A largely helical protein surface that mixes hydrophobic and charged side chains poses a chemical problem: a binder must cover the nonpolar patches while compensating any polar group it takes away from water. The target here is a thymidylate kinase-like domain-containing protein from the Patescibacteria group, and the binder is a nanobody. All structures and outcomes below come from computation, not from measurement.

Target: MVKLSNKVIVLEGLPASGKTILADYLRDNYGFLKINESLGKLGFNNTTNQKIIFQETLKKYDRAKKCKEFAIIDRGYPSMLAWDYCAEELGYAKDLNEKTIWVRQALNQNKLFEPYLYIYLLIKPQQSLKRRPRKETKIDVWSGKIGMQYCFSYYEDFFQNFSDKNFLSVKSDIPVKKIAKIIMNKIGIDFN

Starting nanobody: QVQLQESGGGLVQPGGSLRLSCAASGDISNINIVGWYRQAPGHQRELVAVKMSRLIIDYTESVKGRFTISRDNARKMVYLQMNSLKPEDTAVYYCNAGRAKSLLVREEDFEYWGQGTQVTVSS

The predicted pose of the binder on its target:
Amino acid sequence: MVKLSNKVIVLEGLPASGKTILADYLRDNYGFLKINESLGKLGFNNTTNQKIIFQETLKKYDRAKKCKEFAIIDRGYPSMLAWDYCAEELGYAKDLNEKTIWVRQALNQNKLFEPYLYIYLLIKPQQSLKRRPRKETKIDVWSGKIGMQYCFSYYEDFFQNFSDKNFLSVKSDIPVKKIAKIIMNKIGIDFN
Amino acid sequence: QVQLQESGGGLVQPGGSLRLSCAASGDISNINIVGWYRQAPGHQRELVAVKMSRLIIDYTESVKGRFTISRDNARKMVYLQMNSLKPEDTAVYYCNAGRAKSLLVREEDFEYWGQGTQVTVSS
């Protein structure tokens, strides 16, 4: 049994994977509370960015926890750790271990939790960059091919730890309506 | 239904190295965490290392930089490489396996334990 039995779904994936479209569809057609992404463009110095990113992540989870309906978090704590892994591999920071400790502490304090379901919208780094070209910068580790590959690698590594009970991986080219039907069928089985 | 068997313990001088091995048998389909605990005489068991994945690994502070946990899934093996050994590393070392549903791993998440292997670091 998932200890964090709740009505929260977390969307994860590289940029341009269709997370926002799916979140909008679930909100508009099934009444889910959409909690928007806040983290994708922060590129300040590591200490300031760590505190801001972590506090924003806590606020998203707190808002989702208080929702009586299903809530959707667009990028949870795995996005934060994927970003830090990538920054560390590129030589810009060495904060992954410390942020992982902060996440573990917050999980122990119930300030963070594992959602009912992770939805991983799978897109390869090359396709993500083709769909949404960006100017490569050092402060946006998801802006370049190599950084995107590190973030992709972290996601793949993280999600191998989850079973089908807590995790759904879908290709980003599958129509949103079909993905929503899969999600709603699973919710119907698990909660009814 | 999972059995774990440690090997590679022994007597070593301070500053020396040992590599512990742990062979798993049985149905490992529900195993997503592996680790090592140790227990010195008169002390409580303590975590040494936990591995959830290639990138998600944790060590107790006293062994960071000296010990490395690794896993060979094809051979169902877990290893603990111990370098720069100190007398305070003397303990029985237990290989562990289990299932966690979160980045937070607790002792009770390790359902399976080996019988232990003695490591003695004597000056």

Residues are numbered sequentially along each chain, without an antibody numbering scheme. The nanobody meets the target mainly through its CDR2 and CDR3 loops. Each variant is compared with the baseline, the best design up to that point.

## Variant 1: S53A

The CDR2 swap S53A ranks lower than the starting design. The binder's Ser53 hydrogen-bonds to target Asp157, and alanine lacks the hydroxyl to do so. That loss is a plausible cause, although the variant has no reliable modelled pose to confirm it.

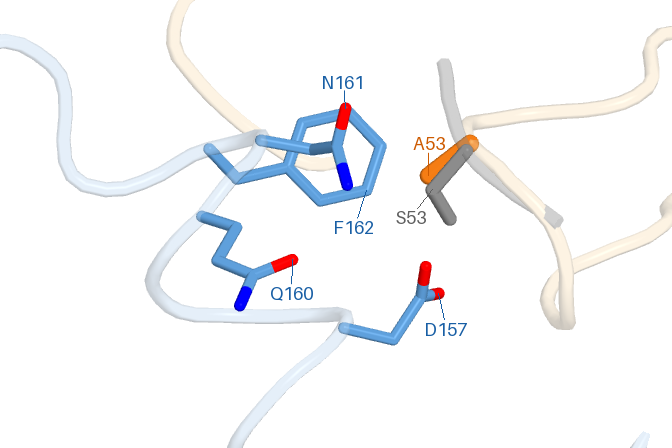
S53A near target Asp157, Gln160 and Asn161, with the old side chain gray, the new one orange and target residues blue. Throughout, dashed lines are the polar contacts of just the one model drawn; some don't hold up in repeat predictions, and the text doesn't count them.

## Variant 2: L55Q

L55Q, also in CDR2, is predicted to be very damaging. The binder's Leu55 lies against target Tyr85, Tyr154 and Asp157, and its backbone hydrogen-bonds to Asp157. Glutamine gives no dependable pose, probably because a polar amide is a poor match for these aromatic rings.

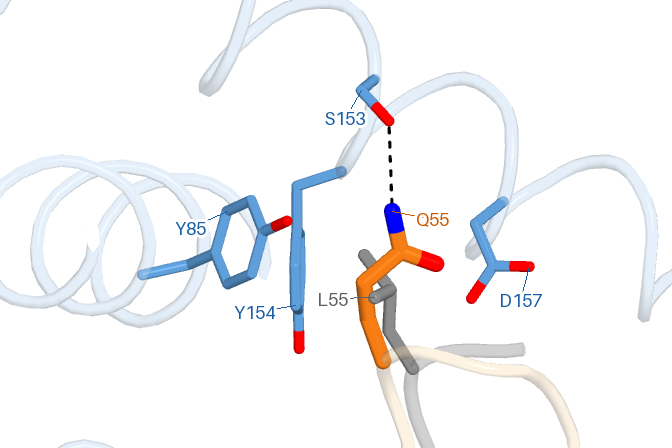
L55Q with target Tyr85, Ser153, Tyr154 and Asp157.

## Variant 3: I56V

With I56V in CDR2, the nanobody is far less likely to bind, by the model. Its Ile56 rests on target Phe158. Valine is only one carbon shorter, yet the complex can no longer be placed with confidence, which suggests that reach matters here.

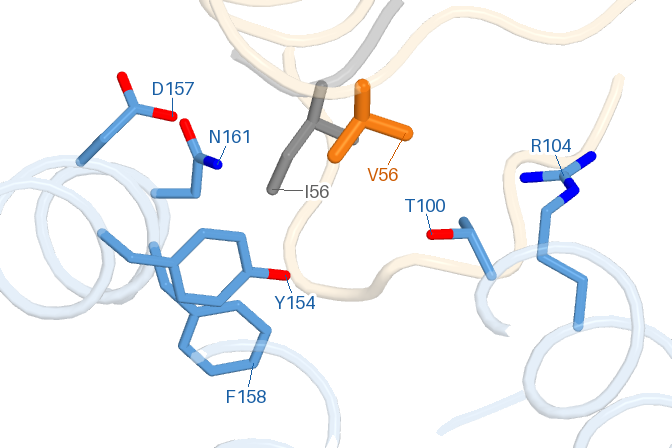
I56V with target residues including Tyr154 and Phe158.

## Variant 4: M52A, I56L and L104F

Combining M52A and I56L in CDR2 with L104F in CDR3 ranks much lower. In the baseline, binder Met52 touches target Asn161, binder Ile56 touches target Phe158, and binder Leu104 touches target Leu107 and Asn108. Each of these side chains changes size or shape, and the pose becomes uncertain, so no single swap can be blamed.

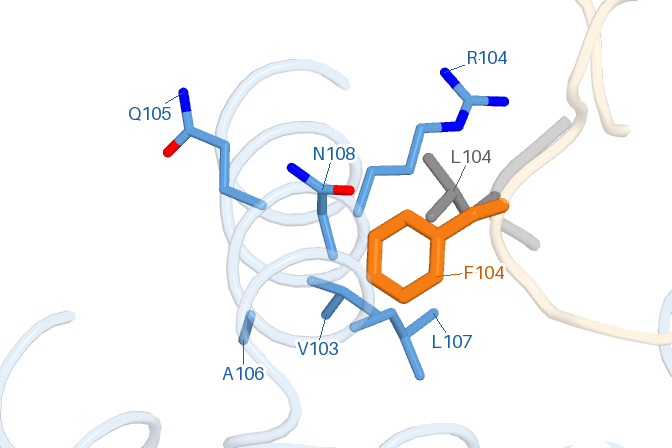
L104F, laid onto the earlier design's pose, with target Arg104, Leu107 and Asn108.

## Variant 5: L55K

L55K is computed to be strongly unfavorable and yields no trustworthy pose. Lysine might seem a good partner for target Asp157, but it brings a charge to where the CDR2 leucine covers target Tyr85 and Tyr154. The cost of shielding that charge from water may outweigh any attraction.

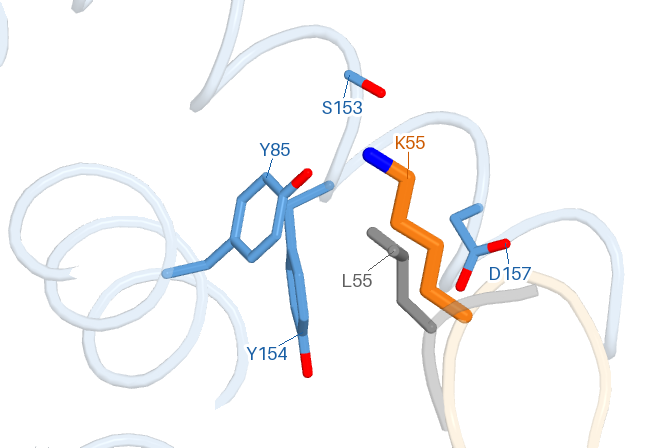
L55K, laid onto the earlier design's pose, with target Tyr85, Tyr154 and Asp157.

## Variant 6: S53H

The model predicts S53H to be very harmful. Histidine can form hydrogen bonds, but its ring may be too bulky to replace the CDR2 serine beside target Asp157. No reliable pose is available to check this.

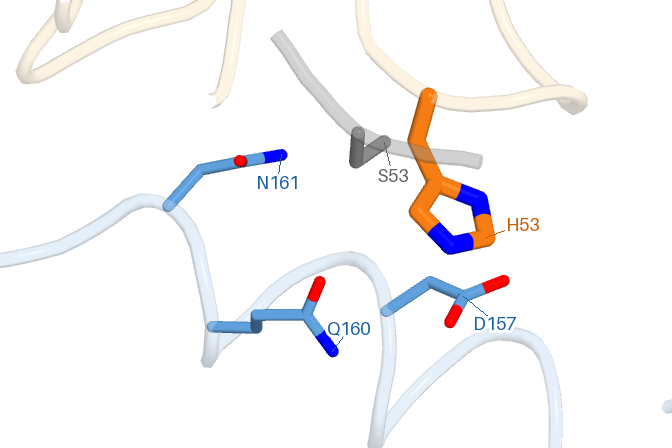
S53H with target Asp157, Gln160 and Asn161.

## Variant 7: L103F

L103F in CDR3 ranks higher and becomes the baseline. The binder's leucine packs against target Tyr77, Val103 and Arg104. Phenylalanine keeps these partners and extends to target Leu81, Thr100, Leu107 and Phe158, while its backbone hydrogen-bonds to target Arg104 and now Glu114. The larger ring appears to fill a hydrophobic pocket more completely. Elsewhere, binder Ile56 gains contact with target Tyr154, and binder Arg54 loses its hydrogen bond to target Ser153.

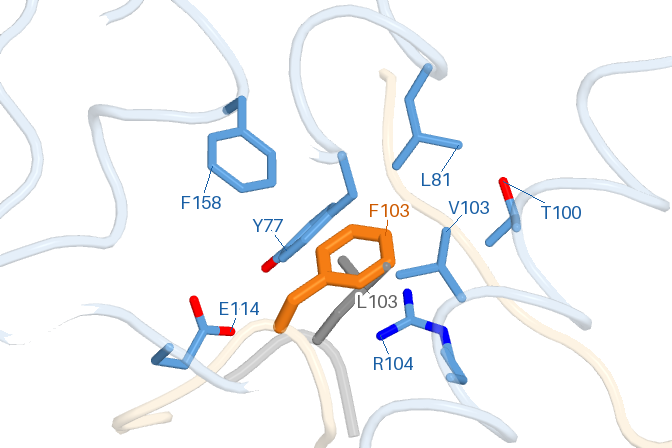
L103F with target residues including Tyr77, Leu81, Val103 and Phe158.

## Variant 8: D58I

D58I in CDR2 is predicted to be advantageous and is carried forward. The binder's Asp58 forms a salt bridge with target Arg104, whereas isoleucine packs against that arginine and target Thr100. Exposed salt bridges often contribute little because water competes for both charges, so nonpolar packing may be worth more here.

The interface also shifts. New backbone hydrogen bonds join binder Tyr59 to target Asn97 and binder Val105 to target Arg104. Binder Leu55 trades target Tyr154 for Ser153, while binder Met52 and Ser102 lose interactions with target Asn161 and Glu114, respectively.

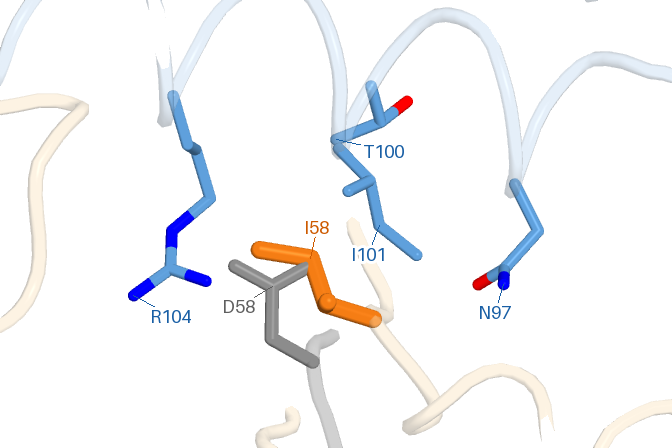
D58I with target Asn97, Thr100, Ile101 and Arg104.

## Variant 9: E107D

E107D in CDR3 is predicted to be tolerated, ranking about level with the baseline, which stays. Neither acid makes a steady contact with the target. Gains elsewhere, such as binder Ile58 reaching target Ile101, bring no evident benefit.

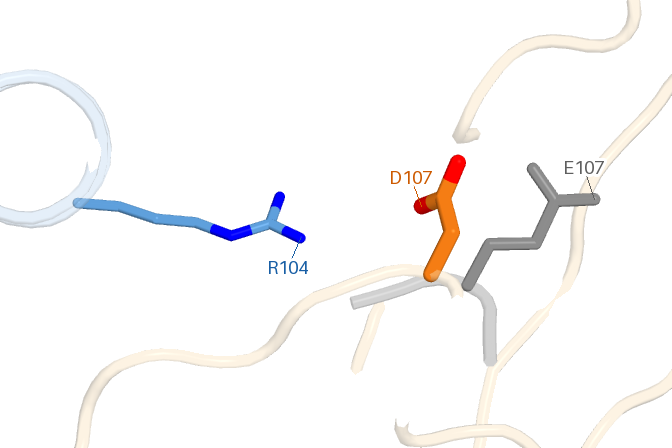
E107D with target Arg104.

## Variant 10: L55V

L55V ranks lower. Valine keeps the CDR2 contacts with target Tyr85 and Asp157, including the backbone hydrogen bond, and touches Tyr154 in place of Ser153. Binder Arg54 even regains its bond to target Ser153. These contacts do not explain the decline, though the shorter side chain may fill the space less well.

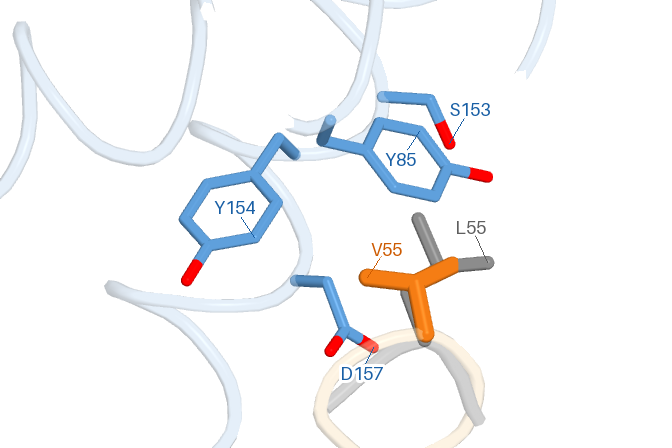
L55V with target Tyr85, Ser153, Tyr154 and Asp157.

## Variant 11: S53N, I58V and A100S

Together, S53N and I58V in CDR2 and A100S in CDR3 are predicted to be harmless, with about the same rank, and are not kept. Binder Asn53 hydrogen-bonds to the target's Asp157 backbone and to Asn161, and touches Gln160. Binder Val58 packs on target Thr100, Ile101 and Arg104, while binder Ser100, like the alanine it replaces, only grazes target Asn161. The swaps seem to preserve each position's role, although opposing effects could cancel.

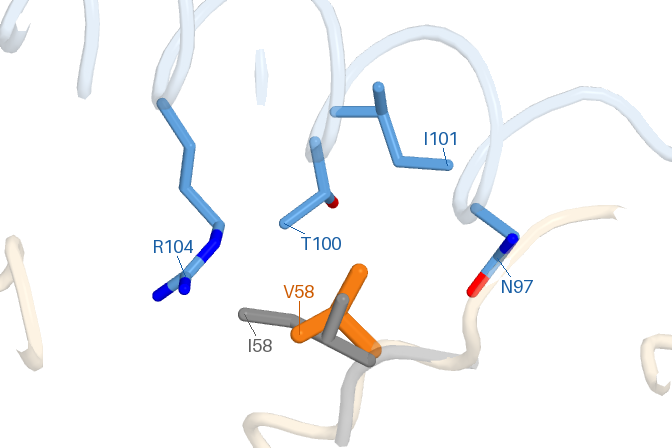
I58V with target Asn97, Thr100, Ile101 and Arg104.

## Variant 12: E111F

E111F leaves the rank essentially unchanged and is not adopted. This CDR3 position has no lasting contact with the target as either glutamate or phenylalanine, which probably explains why so large a chemical change matters so little.

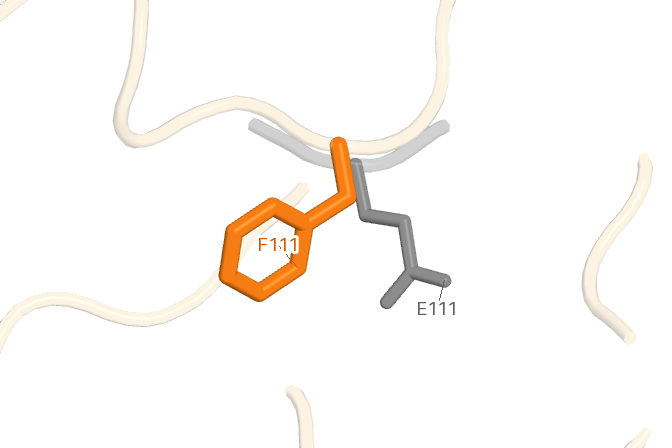
E111F, with no target residue close enough to be drawn.

## Variant 13: L55W

L55W makes binding far less likely, by the model, and leaves the pose unresolved. Tryptophan is hydrophobic but much larger than the CDR2 leucine, and the space by target Tyr85, Ser153 and Asp157 probably cannot accommodate it.

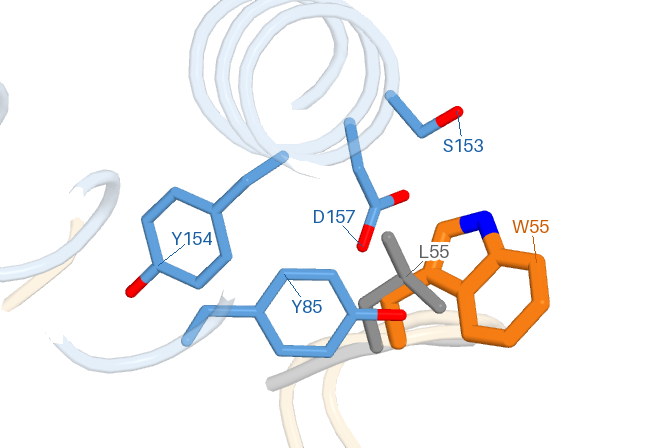
L55W with target Tyr85, Ser153, Tyr154 and Asp157.

## Variant 14: Y59T, L104D and V105E

Y59T in CDR2, with L104D and V105E in CDR3, is computed to be highly unfavorable. In the baseline, binder Tyr59 packs against and hydrogen-bonds to target Asn97. Binder Leu104 covers target Arg104, Leu107 and Asn108, and the backbone of binder Val105 bonds to that arginine. Replacing nonpolar side chains with acids may disrupt this packing despite the nearby positive charge, but without a credible pose or single swaps, the cause remains open.

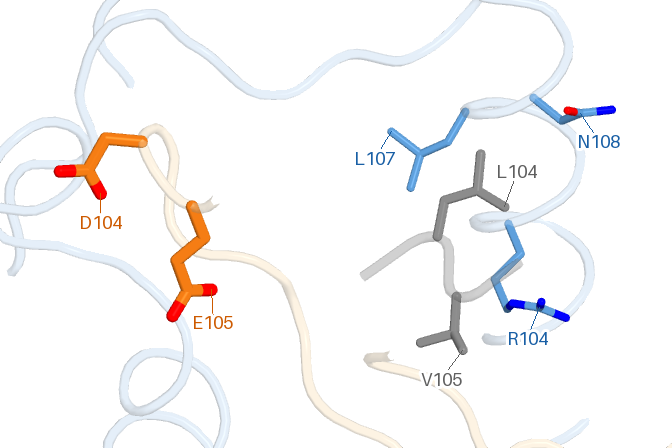
L104D and V105E, laid onto the earlier design's pose, with target Arg104, Leu107 and Asn108.

## Variant 15: N32H, K101T and F103E

N32H in CDR1, with K101T and F103E in CDR3, ranks far lower and has no reliable pose. In the baseline, binder Asn32 hydrogen-bonds to target Asn161, and binder Lys101 brushes target Asn161 and Phe162. F103E is the likeliest cause, since it would put a charge in the pocket lined by target Tyr77, Leu81 and Phe158, but it is not tested alone.

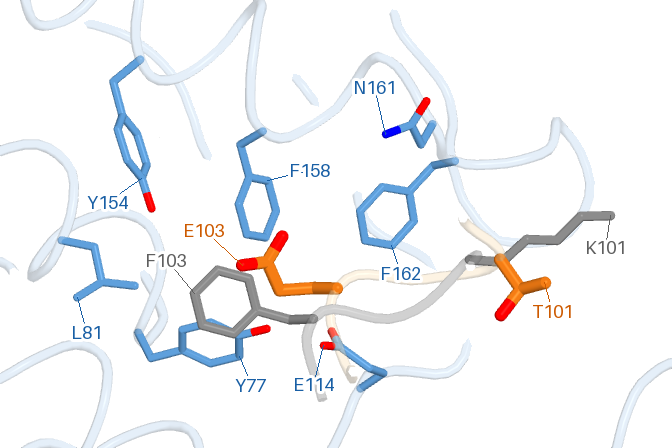
F103E and K101T with target residues including Tyr77, Leu81, Phe158 and Asn161.

## Variant 16: L55K

On the current baseline, L55K is again predicted to be very damaging. This time the CDR2 lysine can be placed. It touches target Tyr85, Ser153, Tyr154 and Asp157 and keeps the backbone hydrogen bond, but forms no salt bridge. Leucine's contacts thus survive, and the penalty may come from a poorly compensated charge.

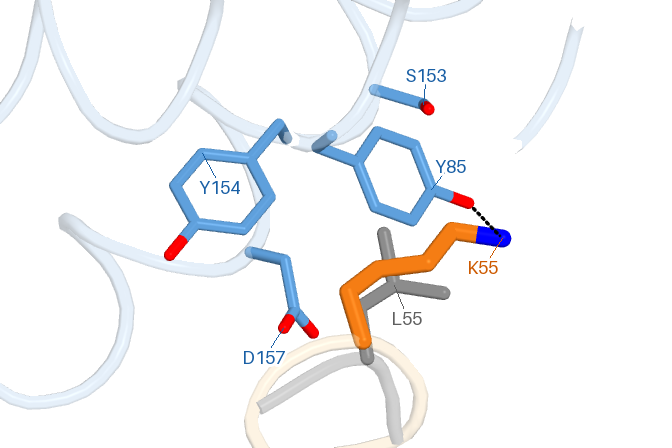
L55K with target Tyr85, Ser153, Tyr154 and Asp157.

## Variant 17: R106P, F110Y and E111F

The CDR3 combination R106P, F110Y and E111F is predicted to be helpful and becomes the baseline. None of the original residues holds a steady target contact, and of the new ones only Pro106 grazes the target, at Arg104. Elsewhere, binder Met52 and Ser53 gain contacts with target Asn161, and binder Leu55 regains target Tyr154. Binder Leu104 leaves target Leu107 and Asn108, and binder Val105 loses its backbone bond to target Arg104.

The benefit may be indirect, perhaps through proline restricting the loop's shape. E111F alone changes little, but the contributions of the other two swaps cannot be separated.

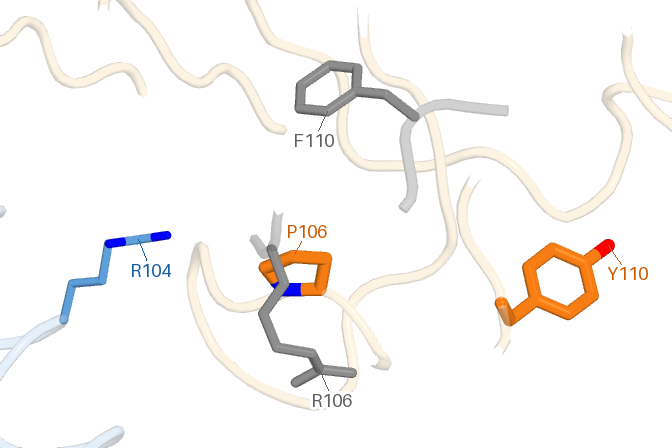
R106P and F110Y with target Arg104.

## Variant 18: I58T

I58T ranks much lower, with no dependable pose. In the baseline, this CDR2 isoleucine packs against target Thr100 and Ile101. Threonine resembles the valine tolerated in variant 11 but has a hydroxyl in place of a methyl, suggesting a preference for nonpolar surface. Polarity alone does not explain the size of the drop, since earlier designs hold a pose with aspartate here.

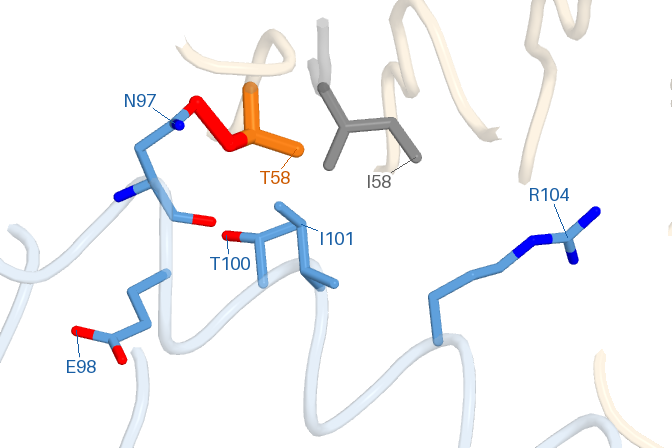
I58T with target residues including Thr100, Ile101 and Arg104.

## What the target favors

The best design overall is variant 17, which carries D58I, L103F, R106P, F110Y and E111F. It ranks far higher than the start, and its interface is predicted with confidence.

Final nanobody: QVQLQESGGGLVQPGGSLRLSCAASGDISNINIVGWYRQAPGHQRELVAVKMSRLIIIYTESVKGRFTISRDNARKMVYLQMNSLKPEDTAVYYCNAGRAKSFLVPEEDYFYWGQGTQVTVSS

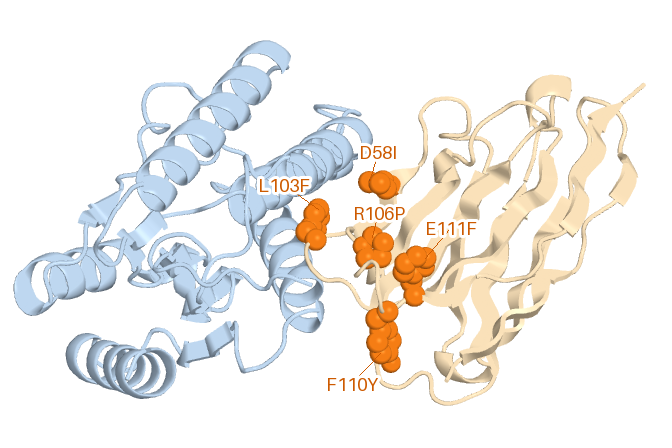
The final complex, with the target pale blue, the binder pale orange and side chains that differ from the start as orange spheres.

The predictions favor hydrophobic side chains matched in size to each part of the site. Binder position 103 does best with phenylalanine, reaching into the pocket of target Tyr77, Leu81, Val103, Leu107 and Phe158. Position 55 prefers leucine against target Tyr85 and Tyr154, and position 56 prefers isoleucine against target Tyr154 and Phe158. Position 58 favors a branched nonpolar residue over target Thr100 and Ile101, even at the cost of a salt bridge.

Among the polar contacts, binder position 53 suits a compact hydrogen-bonding residue, serine or possibly asparagine, facing target Asp157 and Asn161. Backbone hydrogen bonds from both loops complete the interface, engaging target Asp157, Asn97, Arg104 and Glu114.

The predictions argue against shortening binder Leu55 or Ile56, placing a polar, charged or oversized side chain at 55, using alanine or histidine at 53, and using threonine at 58. Acids at binder positions 103 to 105 are also suspect, though they appear only in combined swaps. Binder positions 107 and 111, which make no steady target contact, accept the swaps tried.